The starting design was a helical minibinder of 64 residues, modelled against the sensory transduction protein regX3 of Parabacteroides goldsteinii, with its third helix lying along the target and its first helix supporting one end of the interface.

Target sequence: MEDTPNVELVYENLKMSVGNKKVLLNGEEIPFTKKEFEILRLFLENKNRVFTREEMLTRVWSDEVIVLDRTIDVNITRLRKKIGEYGKNIVTRLGYGYCFEG

Starting binder: SLSAEEIYEMLMKAYEKGKLSKEEVKKLIRKYAKSEKEVNIMMSYMDGIFLAYELEALEEKLNQ

At that end, binder Glu5, Tyr8, Ile41, Met42 and Tyr45 gathered around Leu94, in a loop of the target. Glu5 also formed a salt bridge with target Arg93, and binder Ser44 hydrogen-bonded to target Arg53. Farther along, binder Ile49, Leu51, Ala52 and Tyr53 lay against the target helix bearing Arg70, Val74 and Thr77, while binder Glu56 and Glu59 paired with its Lys81 and Arg78, respectively. All structures and effects on binding described here came from computation, with nothing measured by experiment.

Each round was built on, and compared with, the best design so far, called the reference. In round 1, swapping binder isoleucine 49 to valine gave a predicted gain, and the variant became the reference. Isoleucine had rested against target Thr77, whereas valine, a carbon smaller, only grazed it. A salt bridge also appeared between binder Glu9 and target Arg80, so less bulk here may have let the helices settle more favorably.

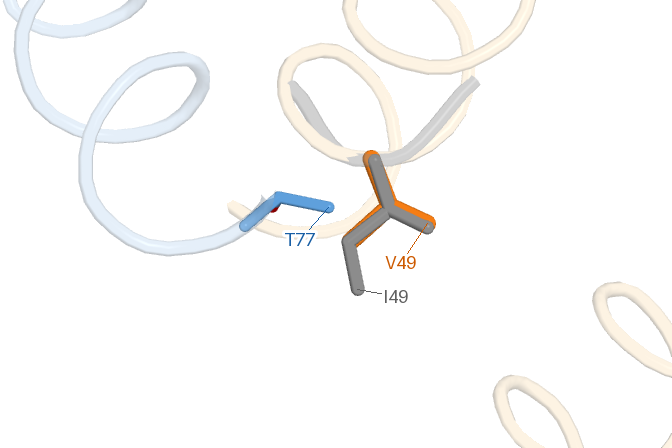
Binder isoleucine 49 to valine beside target Thr77, with the old side chain in gray, the new one in orange and the target residue in blue. Only one of the repeated predictions is pictured each time, with dashes for its possible hydrogen bonds; only those that persist from model to model count as bonds in the text.

Round 2 changed binder methionine 42 to glutamine, and predicted affinity was far lower. Methionine had lain against target Leu94 from the third helix, but the variant could not be placed reliably on the target. A polar amide is probably a poor substitute for a greasy thioether in that cluster.

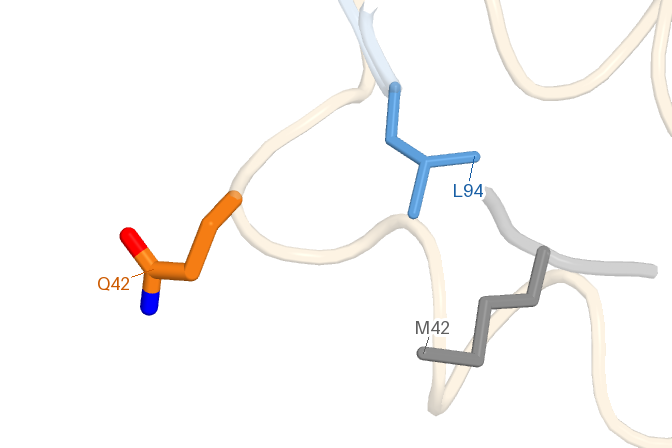
Binder methionine 42 to glutamine near target Leu94, with the variant laid onto the earlier design's pose.

Binder aspartate 47 to glycine, in round 3, was predicted to strengthen binding and was carried forward. Neither residue made steady contact with the target from this third-helix position. Elsewhere, binder Met12 now met target Arg80, and binder Tyr45 settled against target Gly97, suggesting an indirect benefit from a small adjustment in fit.

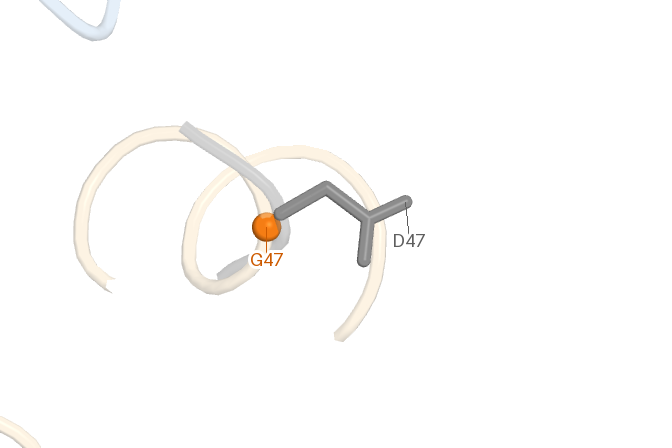
Binder aspartate 47 to glycine, with no target residue close enough to be drawn.

Round 4 combined binder glutamate 5 to serine with valine 49 to leucine, for a large predicted loss. Glutamate had lain against target Arg93 and Leu94, forming a salt bridge with the former and a hydrogen bond to the latter's backbone; serine only brushed that region. Leucine restored fuller contact with target Thr77. Both the lost polar anchor and the renewed bulk at 49 could have hurt, and their effects cannot be separated.

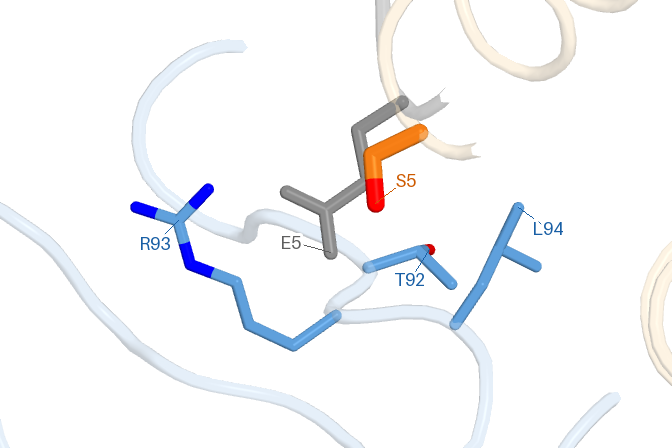
Binder glutamate 5 to serine, with target Thr92, Arg93 and Leu94.

In round 5, binder glycine 48 to alanine made a much poorer predicted binder. Glycine had skimmed target Asp73, Val74 and Thr77, and alanine now sat against Asp73. Binder Glu9 gained a hydrogen bond to the backbone of target Thr92 and binder Val49 met target Thr77, but binder Tyr45 lost its packing against target Gly97. The helices probably approach so closely here that even a methyl group shifts the interface.

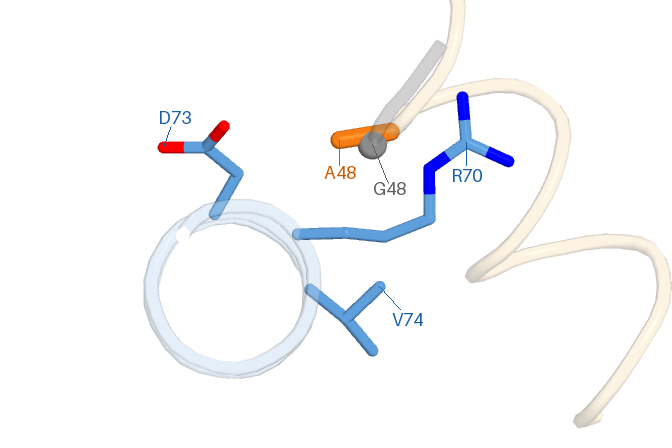
Binder glycine 48 to alanine, with target Arg70, Asp73 and Val74.

Round 6 took binder glutamate 5 to tryptophan, which was predicted to be harmful. The indole lay against target Val91 and Leu94, but the salt bridge to Arg93 and the hydrogen bond to the Leu94 backbone were gone. Added hydrophobic surface apparently could not replace those polar interactions.

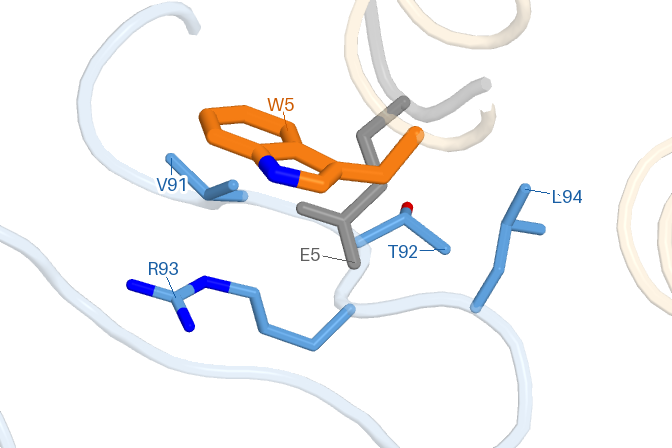
Binder glutamate 5 to tryptophan, with target Val91, Thr92, Arg93 and Leu94.

Binder leucine 51 to phenylalanine and tyrosine 53 to tryptophan came together in round 7 and were predicted to weaken binding greatly. In the reference, Leu51 contacted target Arg70 and Val74, and Tyr53 contacted target Thr77. No dependable bound arrangement emerged for the variant. The larger rings may have crowded the facing helices, though neither can be blamed alone.

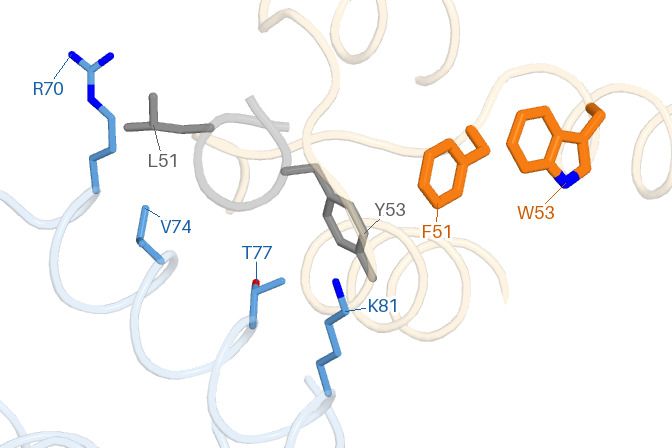
Binder leucine 51 to phenylalanine and tyrosine 53 to tryptophan, overlaid on the earlier pose, with target Arg70, Val74, Thr77 and Lys81.

Round 8 swapped binder leucine 55 to aspartate, and predicted affinity was lower. Leucine, on the third helix, had made only glancing contact with target Val74 and Arg78. Aspartate formed a salt bridge with Arg78, but binder Glu59 lost its own. The arginine had merely changed partners, perhaps too little return for aspartate's low helix propensity.

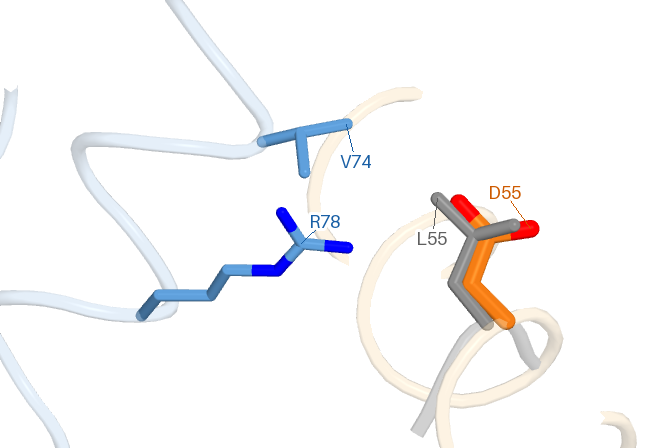
Binder leucine 55 to aspartate, with target Val74 and Arg78.

In round 9, binder methionine 12 to arginine and leucine 51 to glutamine produced a better predicted binder, and both entered the reference. Glutamine kept leucine's contacts with target Arg70 and Val74 while adding a hydrogen bond to Arg70. Arg12, on the first helix, lay against target Arg80 as methionine had, despite the like charges. Binder Glu9 also gained a hydrogen bond to target Thr92, and binder Tyr45 reached target Gly95. The glutamine is easier to rationalize, but neither swap was tried alone.

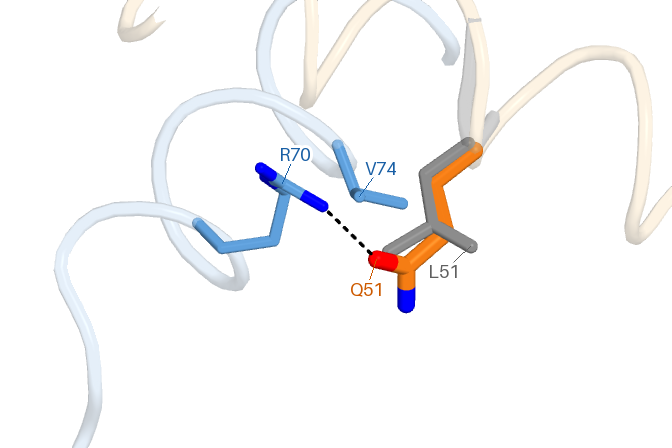
Binder leucine 51 to glutamine, with target Arg70 and Val74.

Round 10, binder lysine 26 to isoleucine, brought a large predicted loss. This position lies on the second helix, and neither residue engaged the target steadily, yet the binder docked differently. An effect on the helical bundle is possible, but local contacts gave no explanation.

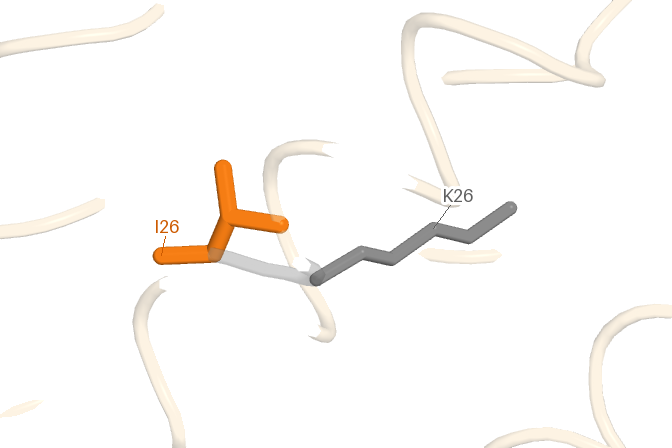
Binder lysine 26 to isoleucine, with no target residue near enough to show.

Changing binder glutamate 16 to alanine in round 11 was predicted to weaken binding. From the first helix, glutamate had just reached target Thr77, and alanine made no lasting contact. So faint a contact hardly explains the result, although the negative charge may have suited this basic face of the target.

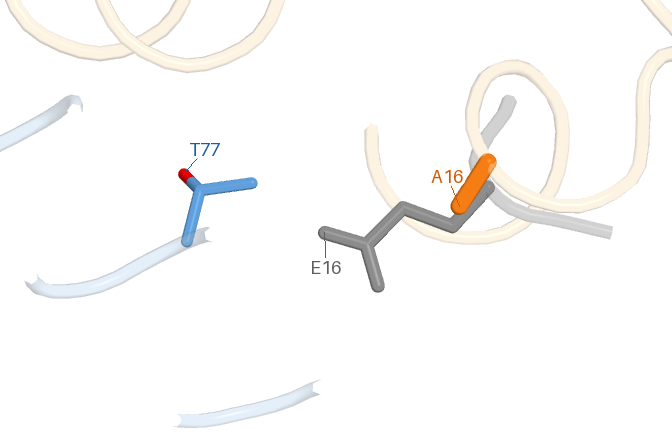
Binder glutamate 16 to alanine, with target Thr77.

Round 12 changed binder leucine 55 to glutamate; predicted affinity was higher, and this became the reference. A marginal contact with target Arg78 turned into a salt bridge, and binder Glu59 again gave up its own. Aspartate had made the same exchange in round 8, so the pairing alone cannot explain the gain. Glutamate's longer reach and greater comfort in a helix may have mattered, though the surrounding design had also changed.

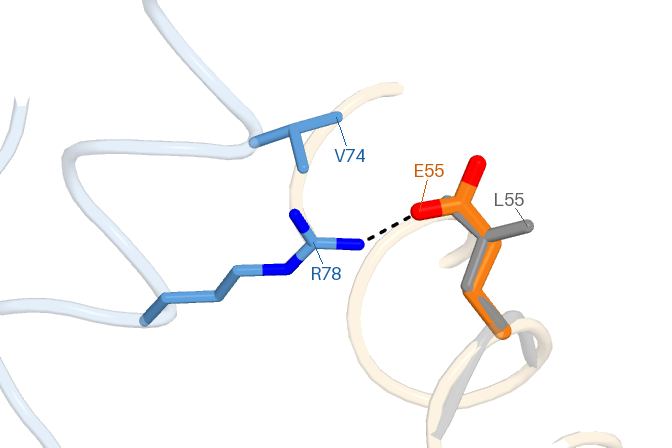
Binder leucine 55 to glutamate, with target Val74 and Arg78.

Binder serine 44 to aspartate, in round 13, left predicted affinity about the same and was not kept. The hydrogen bond to target Arg53 became a salt bridge, while target Lys81 traded packing against binder Tyr53 for packing against binder Glu56. The cost of stripping water from a carboxylate may have offset the new charge pair.

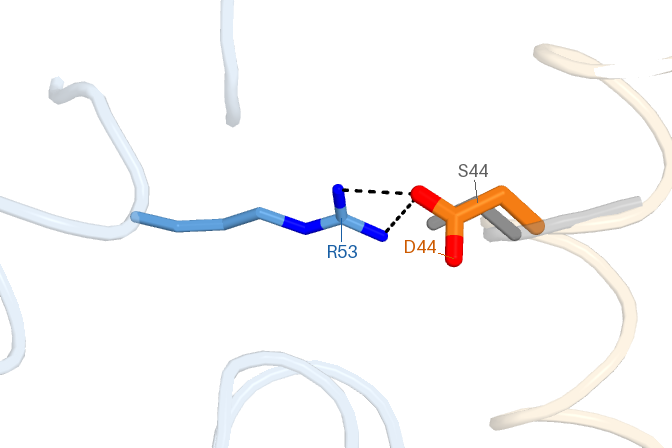
Binder serine 44 to aspartate, with target Arg53.

Round 14 swapped binder glutamate 59 to aspartate, which was predicted to be harmless but no improvement, so the reference stood. With binder Glu55 now engaging target Arg78, neither acid at 59 had a steady partner, and shortening the side chain presumably cost little.

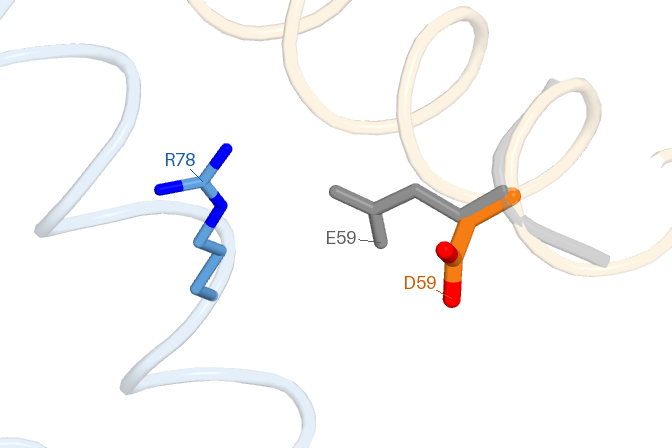
Binder glutamate 59 to aspartate, with target Arg78.

In round 15, binder tyrosine 53 to phenylalanine and glutamate 55 to aspartate gave no clear predicted change, and neither was retained. Phenylalanine kept the contact with target Thr77 but lost that with Lys81, and aspartate preserved the salt bridge to target Arg78. Any disadvantage of aspartate at 55 may therefore depend on context, or the phenylalanine may have compensated for it.

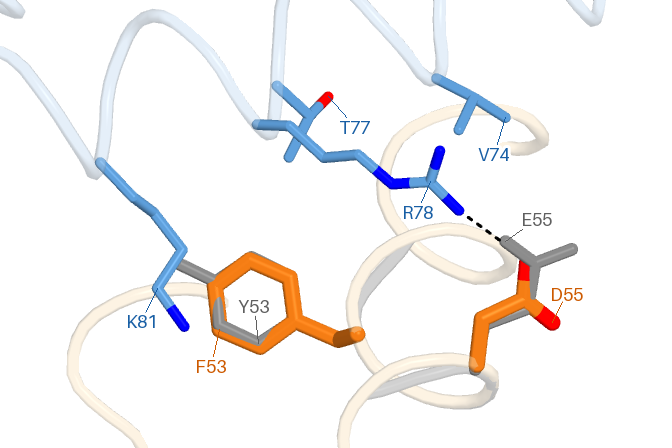
Binder tyrosine 53 to phenylalanine and glutamate 55 to aspartate, with target Val74, Thr77, Arg78 and Lys81.

Round 16 paired binder methionine 42 to aspartate with glycine 48 to glutamine, making a far poorer predicted binder. Methionine had contacted target Leu94, and glycine had lain lightly against target Arg70, Asp73, Val74 and Thr77. The variant's position on the target was too uncertain to interpret. Given rounds 2 and 5, either a charge beside the leucine or bulk between the helices could have been enough.

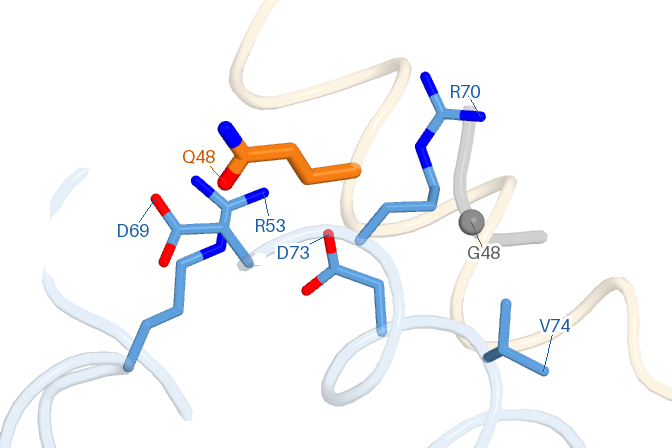
Binder glycine 48 to glutamine, superimposed on the earlier pose, with target Arg53, Asp69, Arg70, Asp73 and Val74.

With binder glutamate 9 to tyrosine in round 17, predicted binding was essentially unchanged, and the reference stayed. Tyrosine found no steady partner, giving up glutamate's packing and hydrogen bond with target Thr92, and binder Tyr45 lost contact with target Gly95. Those interactions seem to have contributed little.

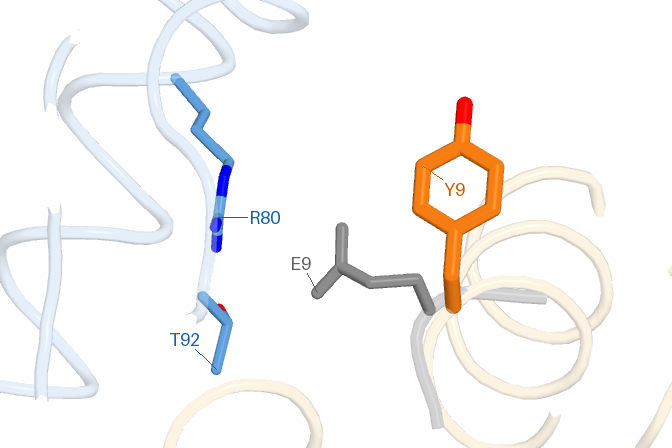
Binder glutamate 9 to tyrosine, with target Arg80 and Thr92.

Round 18 took binder arginine 12 to glutamate, for a predicted loss. A like-charge encounter with target Arg80 became a salt bridge, and binder Glu59 regained its bridge to target Arg78, both seemingly favorable. Binder Glu9 lost its hydrogen bond to target Thr92, but round 17 suggested that bond was dispensable. The contacts do not account for this result.

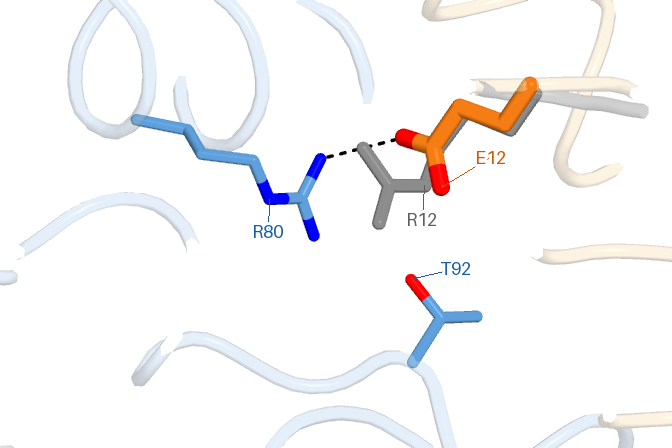
Binder arginine 12 to glutamate, with target Arg80 and Thr92.

The best design overall was the reference from round 12, a far better predicted binder than the start, with a confidently modelled interface. It carried methionine 12 to arginine, aspartate 47 to glycine, isoleucine 49 to valine, leucine 51 to glutamine and leucine 55 to glutamate.

Final binder: SLSAEEIYEMLRKAYEKGKLSKEEVKKLIRKYAKSEKEVNIMMSYMGGVFQAYEEEALEEKLNQ

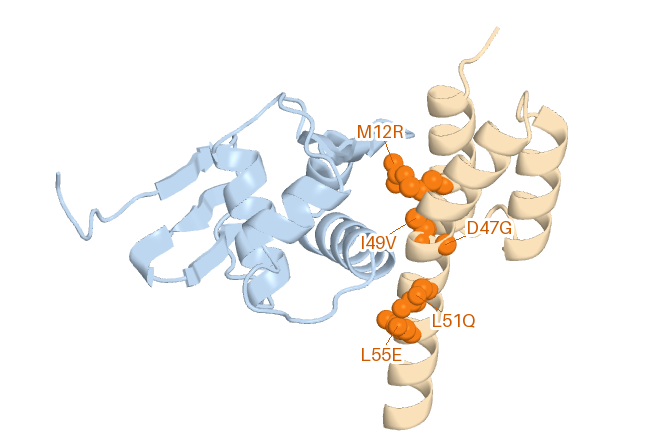
The whole final complex, with the target in pale blue, the binder in pale orange and the side chains that differ from the start as orange spheres.

Against this target, the predictions favor a hydrophobic cluster around its Leu94, with methionine at binder position 42 and glutamate at 5 to engage target Arg93 and the adjoining backbone. Binder Tyr8, Ile41 and Tyr45 complete that cluster and Ala52 meets the target helix, although these were never varied. Where the helices approach, the predictions favor small binder residues: glycine at 48, valine over isoleucine at 49 and, apparently indirectly, glycine over aspartate at 47.

Along the target's basic face, they favor polar partners on the binder: serine or aspartate at 44 for target Arg53, and an acid at 55 for target Arg78, with glutamate better supported. Binder Glu56 pairs with target Lys81, and an aromatic ring at binder position 53 covers target Thr77. Binder Gln51 and Arg12 are favored as a pair, while positions 9 and 59 tolerated the swaps tried.

The predictions argue against polar residues at binder position 42, any added bulk at 48, enlarging 51 and 53 together, and casually replacing Glu16 or Lys26 because they make little or no contact. Nor do they reward every new salt bridge, since glutamate at 12 formed one and still lowered predicted affinity.